Side-chain changes in a minibinder against a Listeria ppGpp-regulated growth inhibitor

The target is the ppGpp-regulated growth inhibitor from Listeria.

Target sequence: MTSGNTELLRSGQIIMLNLSPTSGHRTCLVLSDQIPNSNMVSVAAITSTIRRFPLHIDLPEGLITSGQVLLEQNRMVDANARGFKIIEEVPLGVMDEAKDLLSILFDI

Starting binder sequence: EKRYDITVSEGDYTATVTVIISDDGDTIRMHFILTDEDGNTYEFYGIMVKDPDDDDDFNYIAELIFLDEEILENRRLYRQAIRFFLIVAQLFV

Folding the sequences together gives this model.
């Protein structure tokens, strides 16, 4: 660990993120690159409960993390203020699928 | 359980939606009838269920069930169904 929580988050990382002072952590997929001088990143929760929805992405076999990414439940968070731990990076195919699905949401 | 009847419109599309919310609020069921500019109708269901893994603010998991599979084969209908679901869902979460 080079300097605590000064590391910039990148899209495609799965992180463990503090979402509440009372409940601890939630596993999330980082959707946006954190730019220098900005603490805000977009994340989407990952759940172990499988339900069919066009904006859900099944995580591939072989990852540390299992379940589905819930793209419809994205949010902007100040990850540095909350604290996070990087777990892994997803294969590019997951991010390619996320890009395609988000284009539906934003009509682009 | 509570029931709401909603009409939404976007572009050339209109939907009528029946929303049923369970007494405990854990399940929100939505029945969509989507109508295109030619008057053709397409039926699908949306469901939101409280996430059992939720230990914070990520509370619901969405599901769509397409009764008319033509929606899956038509990009405009597919996008519109997702958008109408999200528009209506935001009213209840």
């Amino acid at each position: 660990m080079t300097s605590g929580n000064t590391e910039l988050l990148r899209s495609g990382q799965i992180i463990m993120l503090n979402l509440s002072p009372t409940s601890g952590h939630r596993t999330c997929l980082v959707l946006s690159d954190q730019i220098p001088n900005s603490n805000m990143v977009s994340v989407a929760a990952i759940t172990s409960t499988i339900r069919r929805f066009p904006l859900h992405i099944d995580l591939p076999e072989g990852l540390i993390t299992s379940g589905q990414v819930l793209l419809e439940q994205n949010r902007m968070v100040d990850a540095n203020a909350r604290g996070f731990k990087i777990i892994e990076e997803v294969p590019l195919g997951v991010m390619d699928e996320a890009k395609d699905l988000l284009s539906i949401l934003f009509d682009i | 359980e509570k029931r709401y009847d909603i009409t939404v419109s976007e572009g050339d599309y209109t939907a009528t939606v029946t929303v049923i919310i369970s007494d405990d609020g854990d399940t929100i069921r939505m029945h969509f009838i989507l109508t295109d500019e030619d008057g053709n109708t397409y039926e699908f269901y949306g469901i939101m269920v409280k996430d059992p893994d939720d230990d914070d603010d990520f509370n619901y998991i969405a599901e769509l069930i397409f009764l008319d599979e033509e929606i899956l084969e038509n990009r405009r209908l597919y996008r519109q169904a997702i958008r109408f679901f999200l528009i209506v869902a935001q009213l209840f979460v």

All structures and binding effects described here are computed predictions, not measurements.

Step 1 combines D53W/E63Y and is predicted to weaken binding. In the starting binder, loop residue D53 hydrogen-bonds to the target's T47 and S48, while E63, on strand 5, lies against the target's R51 and R52 and forms a salt bridge with R51. Two aromatic rings replace two carboxylates, and the variant cannot be placed reliably on the target. Either change could be responsible, and the starting design remains the parent sequence.

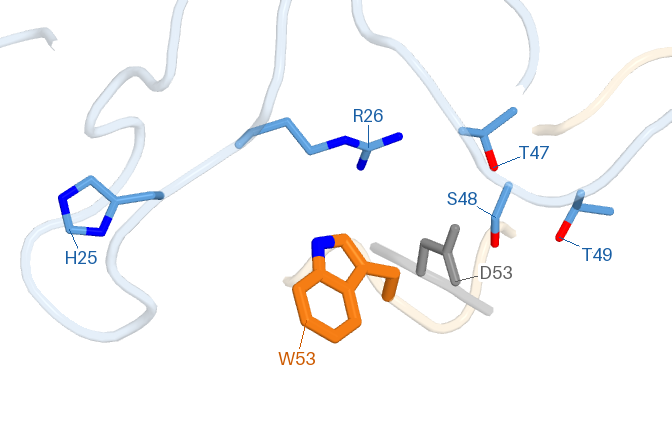
D53W near target H25, R26, T47, S48 and T49, with the variant laid onto the earlier design's pose, the old side chain gray, the new one orange and target residues blue. Here and below, any dashes link polar atoms that lie close in one sampled model; only those that persist from model to model count as bonds in the text.

Step 2 tries D51W/A62N, and the modelled interface deteriorates. The binder's loop residue D51 pairs with target R26 and hydrogen-bonds to target T47, and its A62, on strand 5, rests against target F53. Tryptophan cannot supply the charge, and asparagine puts a polar amide beside an aromatic ring. Both are plausible costs, but they cannot be separated, and no dependable binding geometry emerges. The pair is dropped.

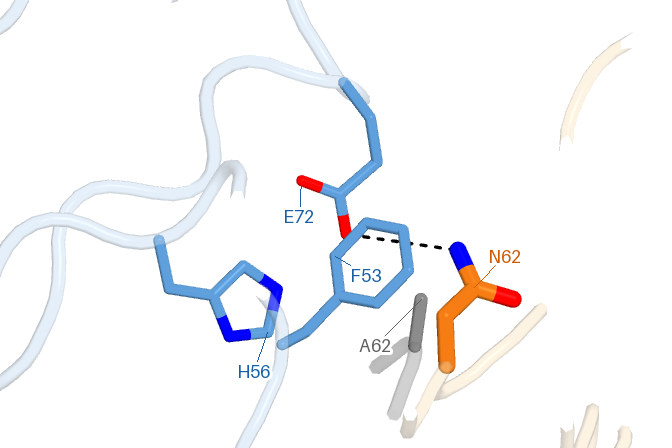
A62N beside target F53, H56 and E72.

In step 3, D57L/E63R is predicted to weaken binding. Binder loop residue D57 normally forms a salt bridge with target R75, which leucine cannot do, and arginine at 63 would bring a positive charge toward target R51 and R52. The variant's position is uncertain, so poor charge matching is only an inference. Neither change is kept.

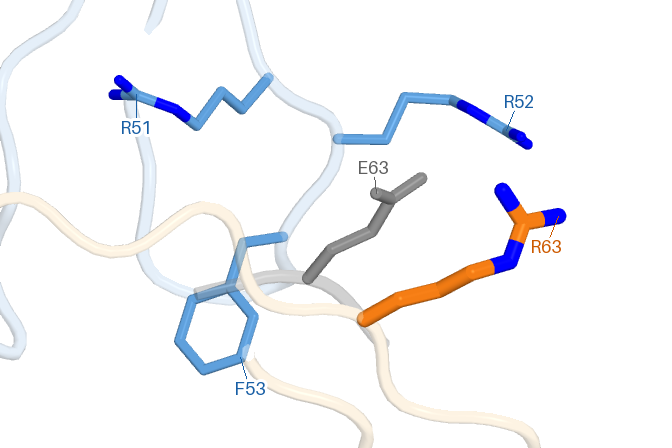
E63R with target R51, R52 and F53.

Step 4 makes I82M, and predicted binding weakens. From binder helix 2, I82 sits against the target's P54 and I104. Methionine is also hydrophobic, but it is longer and more flexible, and the complex no longer settles into a clear arrangement. This patch may prefer a compact, branched side chain, and I82 stays.

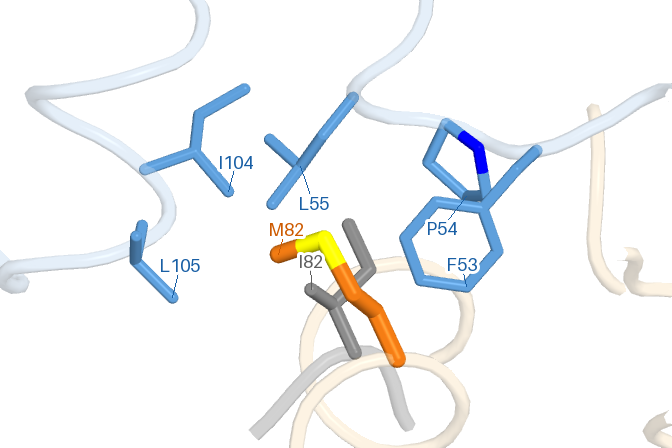
I82M among target F53, P54, L55, I104 and L105.

With L86I in step 5, the modelled interface deteriorates. L86, also on helix 2, only grazes target F53, L55, E72 and L105, yet its isomer leaves the binder without a reliable placement. Such light contacts do not explain the result, though isoleucine's branch near the backbone is generally less comfortable in a helix. Leucine is retained.

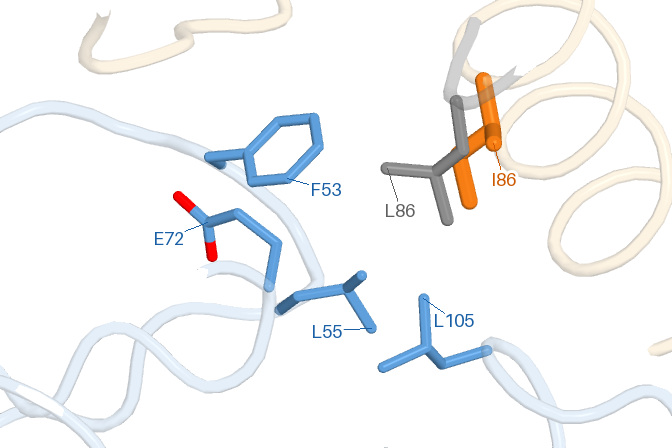
L86I near target F53, L55, E72 and L105.

Step 6 tests E63Y alone, which is predicted to weaken binding. Tyrosine cannot reproduce the glutamate's salt bridge to target R51, and again there is no trustworthy model of the complex. This change is therefore enough to do harm without D53W, whose own effect remains unknown. The parent sequence is unchanged.

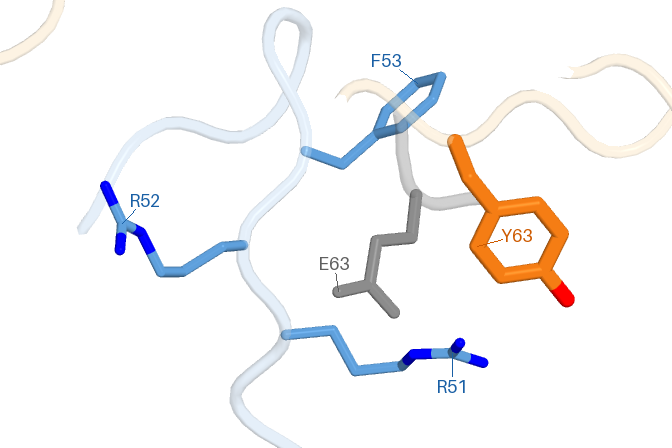
E63Y with target R51, R52 and F53.

Step 7 turns to E63Q, and the modelled interface deteriorates here too, with no clear bound position. Glutamine keeps nearly the same shape as glutamate and can still form hydrogen bonds, but it is neutral. Together with the tyrosine and arginine variants, this suggests that the negative charge is what matters beside target R51. E63 stays.

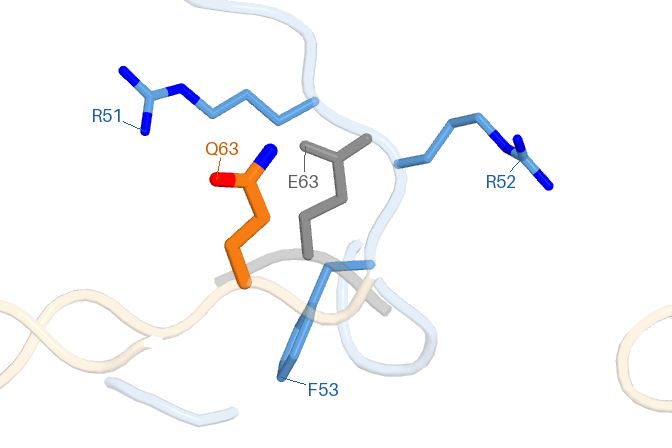
E63Q with target R51, R52 and F53.

Step 8 introduces V49T, which is predicted to strengthen binding. Valine on binder strand 4 leans against target R51, whereas the threonine has no persistent contact with the target. The contacts thus leave the gain unexplained, although a hydroxyl in place of a methyl may be more at home in such charged surroundings. The V49T design becomes the parent sequence.

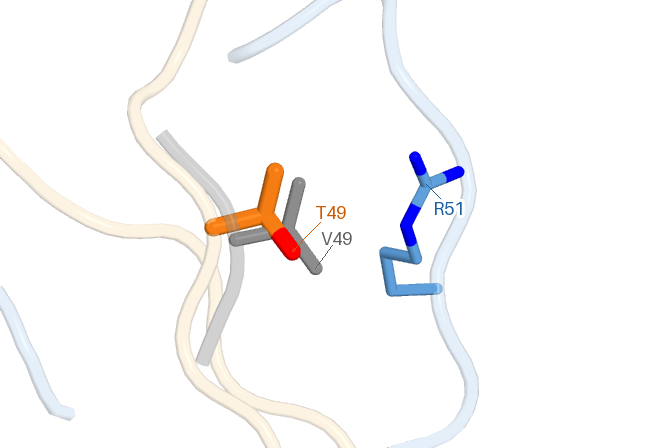
V49T next to target R51.

In step 9, L64D improves the modelled interface. L64, on strand 5, lay against target F53 and P54 and made a backbone hydrogen bond with target R52. The aspartate instead lies along R52 and forms a salt bridge with it. The backbone bond to R52 passes to binder E63, and the binder's T49 and K50 gain hydrogen bonds to target R51.

There are losses too: binder D57, Y60 and I61 give up their contacts with target R75, Q73 and T47, respectively. The strand seems to resettle, with the new charge pair and hydrogen bonds probably outweighing what is surrendered. L64D is carried forward.

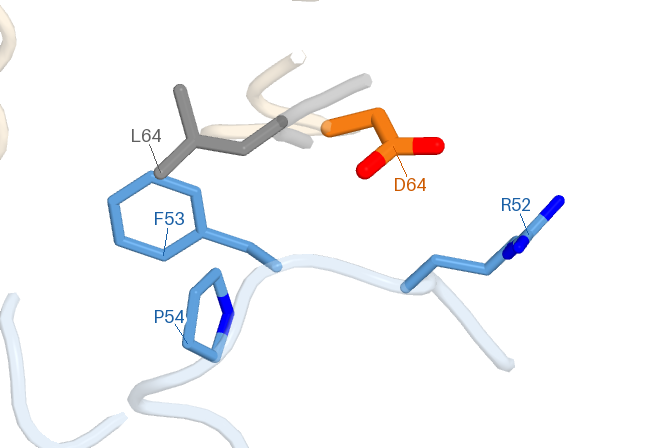
L64D with target R52, F53 and P54.

Step 10 makes I65K and is predicted to weaken binding sharply. In the current parent sequence, I65 on strand 5 covers target F53 and P54, the patch that L64 once occupied. Lysine leaves it and merely brushes target R52, another positive residue. The hydrogen bonds gained in step 9 disappear, and new contacts from binder D57, F58 and Y60 to target R82, R75 and Q73 do not compensate. An aspartate at 64 may work only while its neighbor supplies the hydrophobic cover, so I65 is kept.

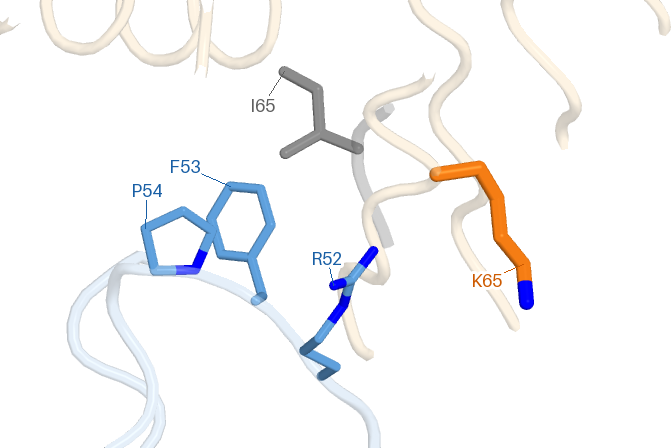
I65K with target R52, F53 and P54.

Step 11 tries L86M, and the modelled interface deteriorates badly. Binder L86 now rests properly against target F53 and E72, and with methionine the binder has no convincing position. Since isoleucine also fared poorly, hydrophobicity alone seems insufficient here, and leucine's particular shape may matter. The change is discarded.

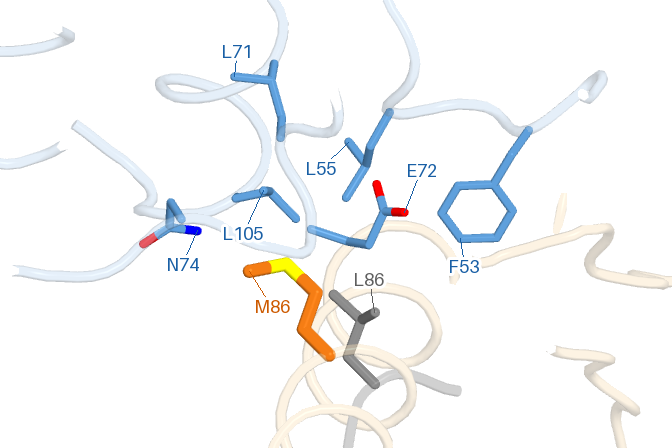
L86M among target F53, L55, L71, E72, N74 and L105.

For R75K/L86F in step 12, the prediction is much weaker binding. The binder's own R75, on helix 2, hydrogen-bonds to the backbone of target S103, and lysine has less reach and fewer donor groups. Phenylalanine at 86 brings a rigid ring to the spot beside target F53 and E72. The bound arrangement becomes uncertain, which fits the other replacements of L86, but the share due to each change is unknown. Both are dropped.

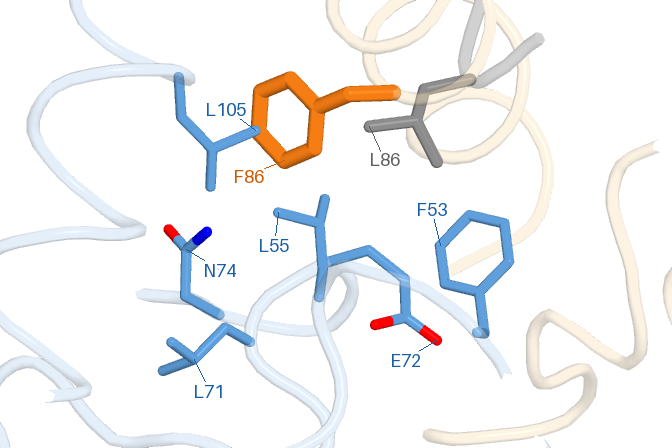
L86F among target F53, L55, L71, E72, N74 and L105.

Step 13 is A62G, with a large predicted weakening of binding. Glycine removes the methyl group that touches target F53 and makes binder strand 5 more flexible. Either effect could explain why no well-defined complex is obtained. Alanine remains in the parent sequence.

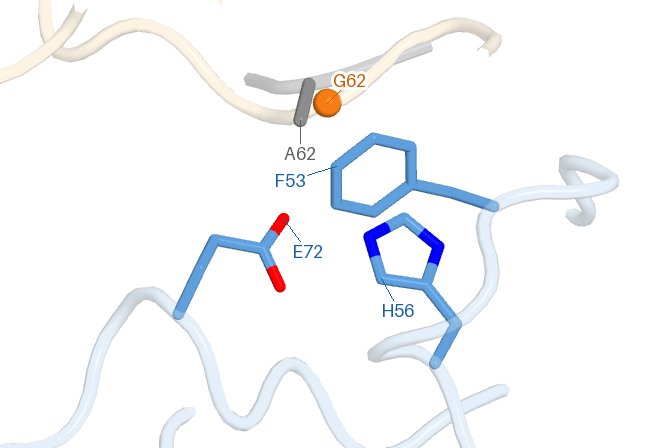
A62G beside target F53, H56 and E72.

Step 14 pairs D54G/D56P, and the modelled interface improves. Both positions are in the binder's acidic loop. D54, which formed a salt bridge with target R26 in the starting design, by now only skims it, as does the glycine. D56 had no lasting target contact, while the proline rests on target S23. Nearby, binder D55 gains salt bridges to target R26 and R75, and binder D53 settles against target T47, although K50 loses its backbone bond to target R51.

Glycine permits unusual backbone angles and proline restricts them, so the pair may reshape the loop to aim the remaining aspartates better. Neither can be credited alone, and both join the parent sequence.

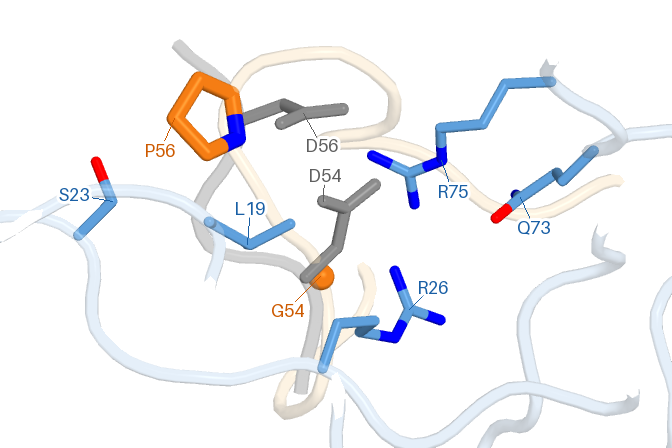
D56P and D54G near target L19, S23, R26, Q73 and R75.

In step 15, D51Y is predicted to weaken binding greatly. Tyrosine does find partners, lying against target R26 and Q73 and hydrogen-bonding to both, and binder P56 and D57 gain contact with target L19 and R75. However, the aspartate's salt bridge to R26 and hydrogen bond to target T47 are gone, and binder D53 loses its hold on T47 and its backbone bond to R26. Consistent with the variant containing D51W, a small acid appears to anchor this loop better than a large ring. D51 stays.

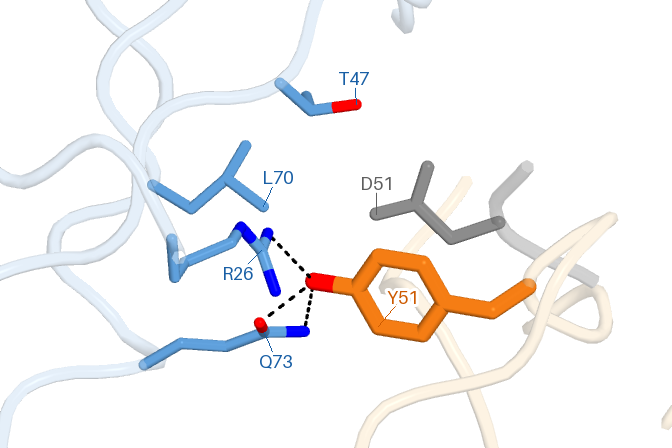
D51Y with target R26, T47, L70 and Q73.

Step 16 makes I61L, and the modelled interface deteriorates markedly. In the parent sequence, I61 on strand 5 nestles among target T47, R51, H56 and L70. Leucine reaches only R51 and L70, and binder I82 also loses touch with target F53. Moving the branch one carbon outward probably fills this site less well, and isoleucine generally suits a strand better. The change is not adopted.

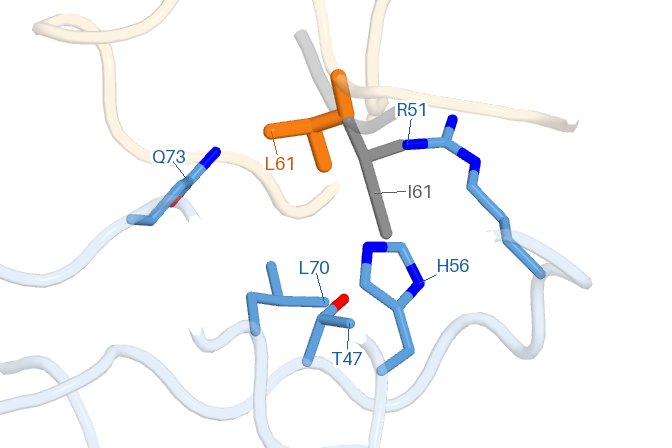
I61L among target T47, R51, H56, L70 and Q73.

With A62P in step 17, predicted binding weakens. Proline keeps the contact with target F53 and adds one with target E72, and binder K50 regains its backbone bond to target R51. In the loop, however, binder D51 and D53 lose contacts with target T47, and D53 its backbone bond to target R26. Proline may distort the strand enough to shift that loop. With glycine and the asparagine-containing variant also faring poorly, this position seems to want a small nonpolar side chain on an ordinary backbone, and A62 is kept.

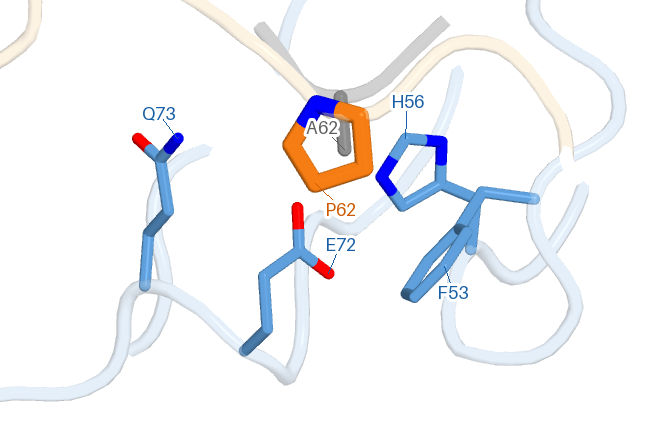
A62P beside target F53, H56, E72 and Q73.

The best design overall is the one from step 14, carrying V49T/D54G/D56P/L64D, and it is predicted to bind much more strongly than the starting binder.

Final binder sequence: EKRYDITVSEGDYTATVTVIISDDGDTIRMHFILTDEDGNTYEFYGIMTKDPDGDPDFNYIAEDIFLDEEILENRRLYRQAIRFFLIVAQLFV

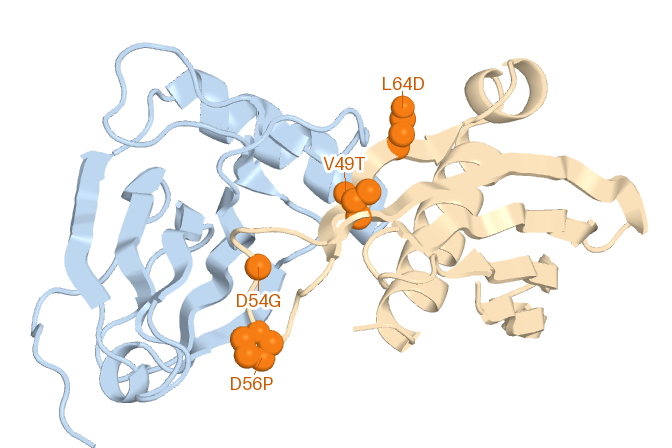
The whole final complex, with the target pale blue, the binder pale orange and the side chains that differ from the start as orange spheres.

The predictions favor a binder that meets this target's arginines with well-placed acids. In the binder's loop, D51 and D55 pair with target R26, D55 and D57 pair with target R75, and D53 hydrogen-bonds to target T47 and S48. On strand 5, E63 and D64 pair with target R51 and R52, and the backbone of E63 bonds to target R52 and F53. Placement seems to count for more than total charge, since G54 and P56 together are preferred to aspartates that were doing little. Threonine is preferred to valine at binder position 49.

The models also favor closely fitted nonpolar side chains: binder I61 against target T47, R51, H56 and L70, and binder A62, I65, I82, F85 and L86 around target F53, with I65 and I82 also covering P54. Along helix 2, the binder's Y78, R79 and R83 engage the target's I104, L105 and D107, though they were never varied. The predictions argue against removing the charge at binder positions 51 or 63, putting lysine at 65, placing glycine or proline at 62, and assuming that one hydrophobic residue can stand in for another at 61, 82 or 86.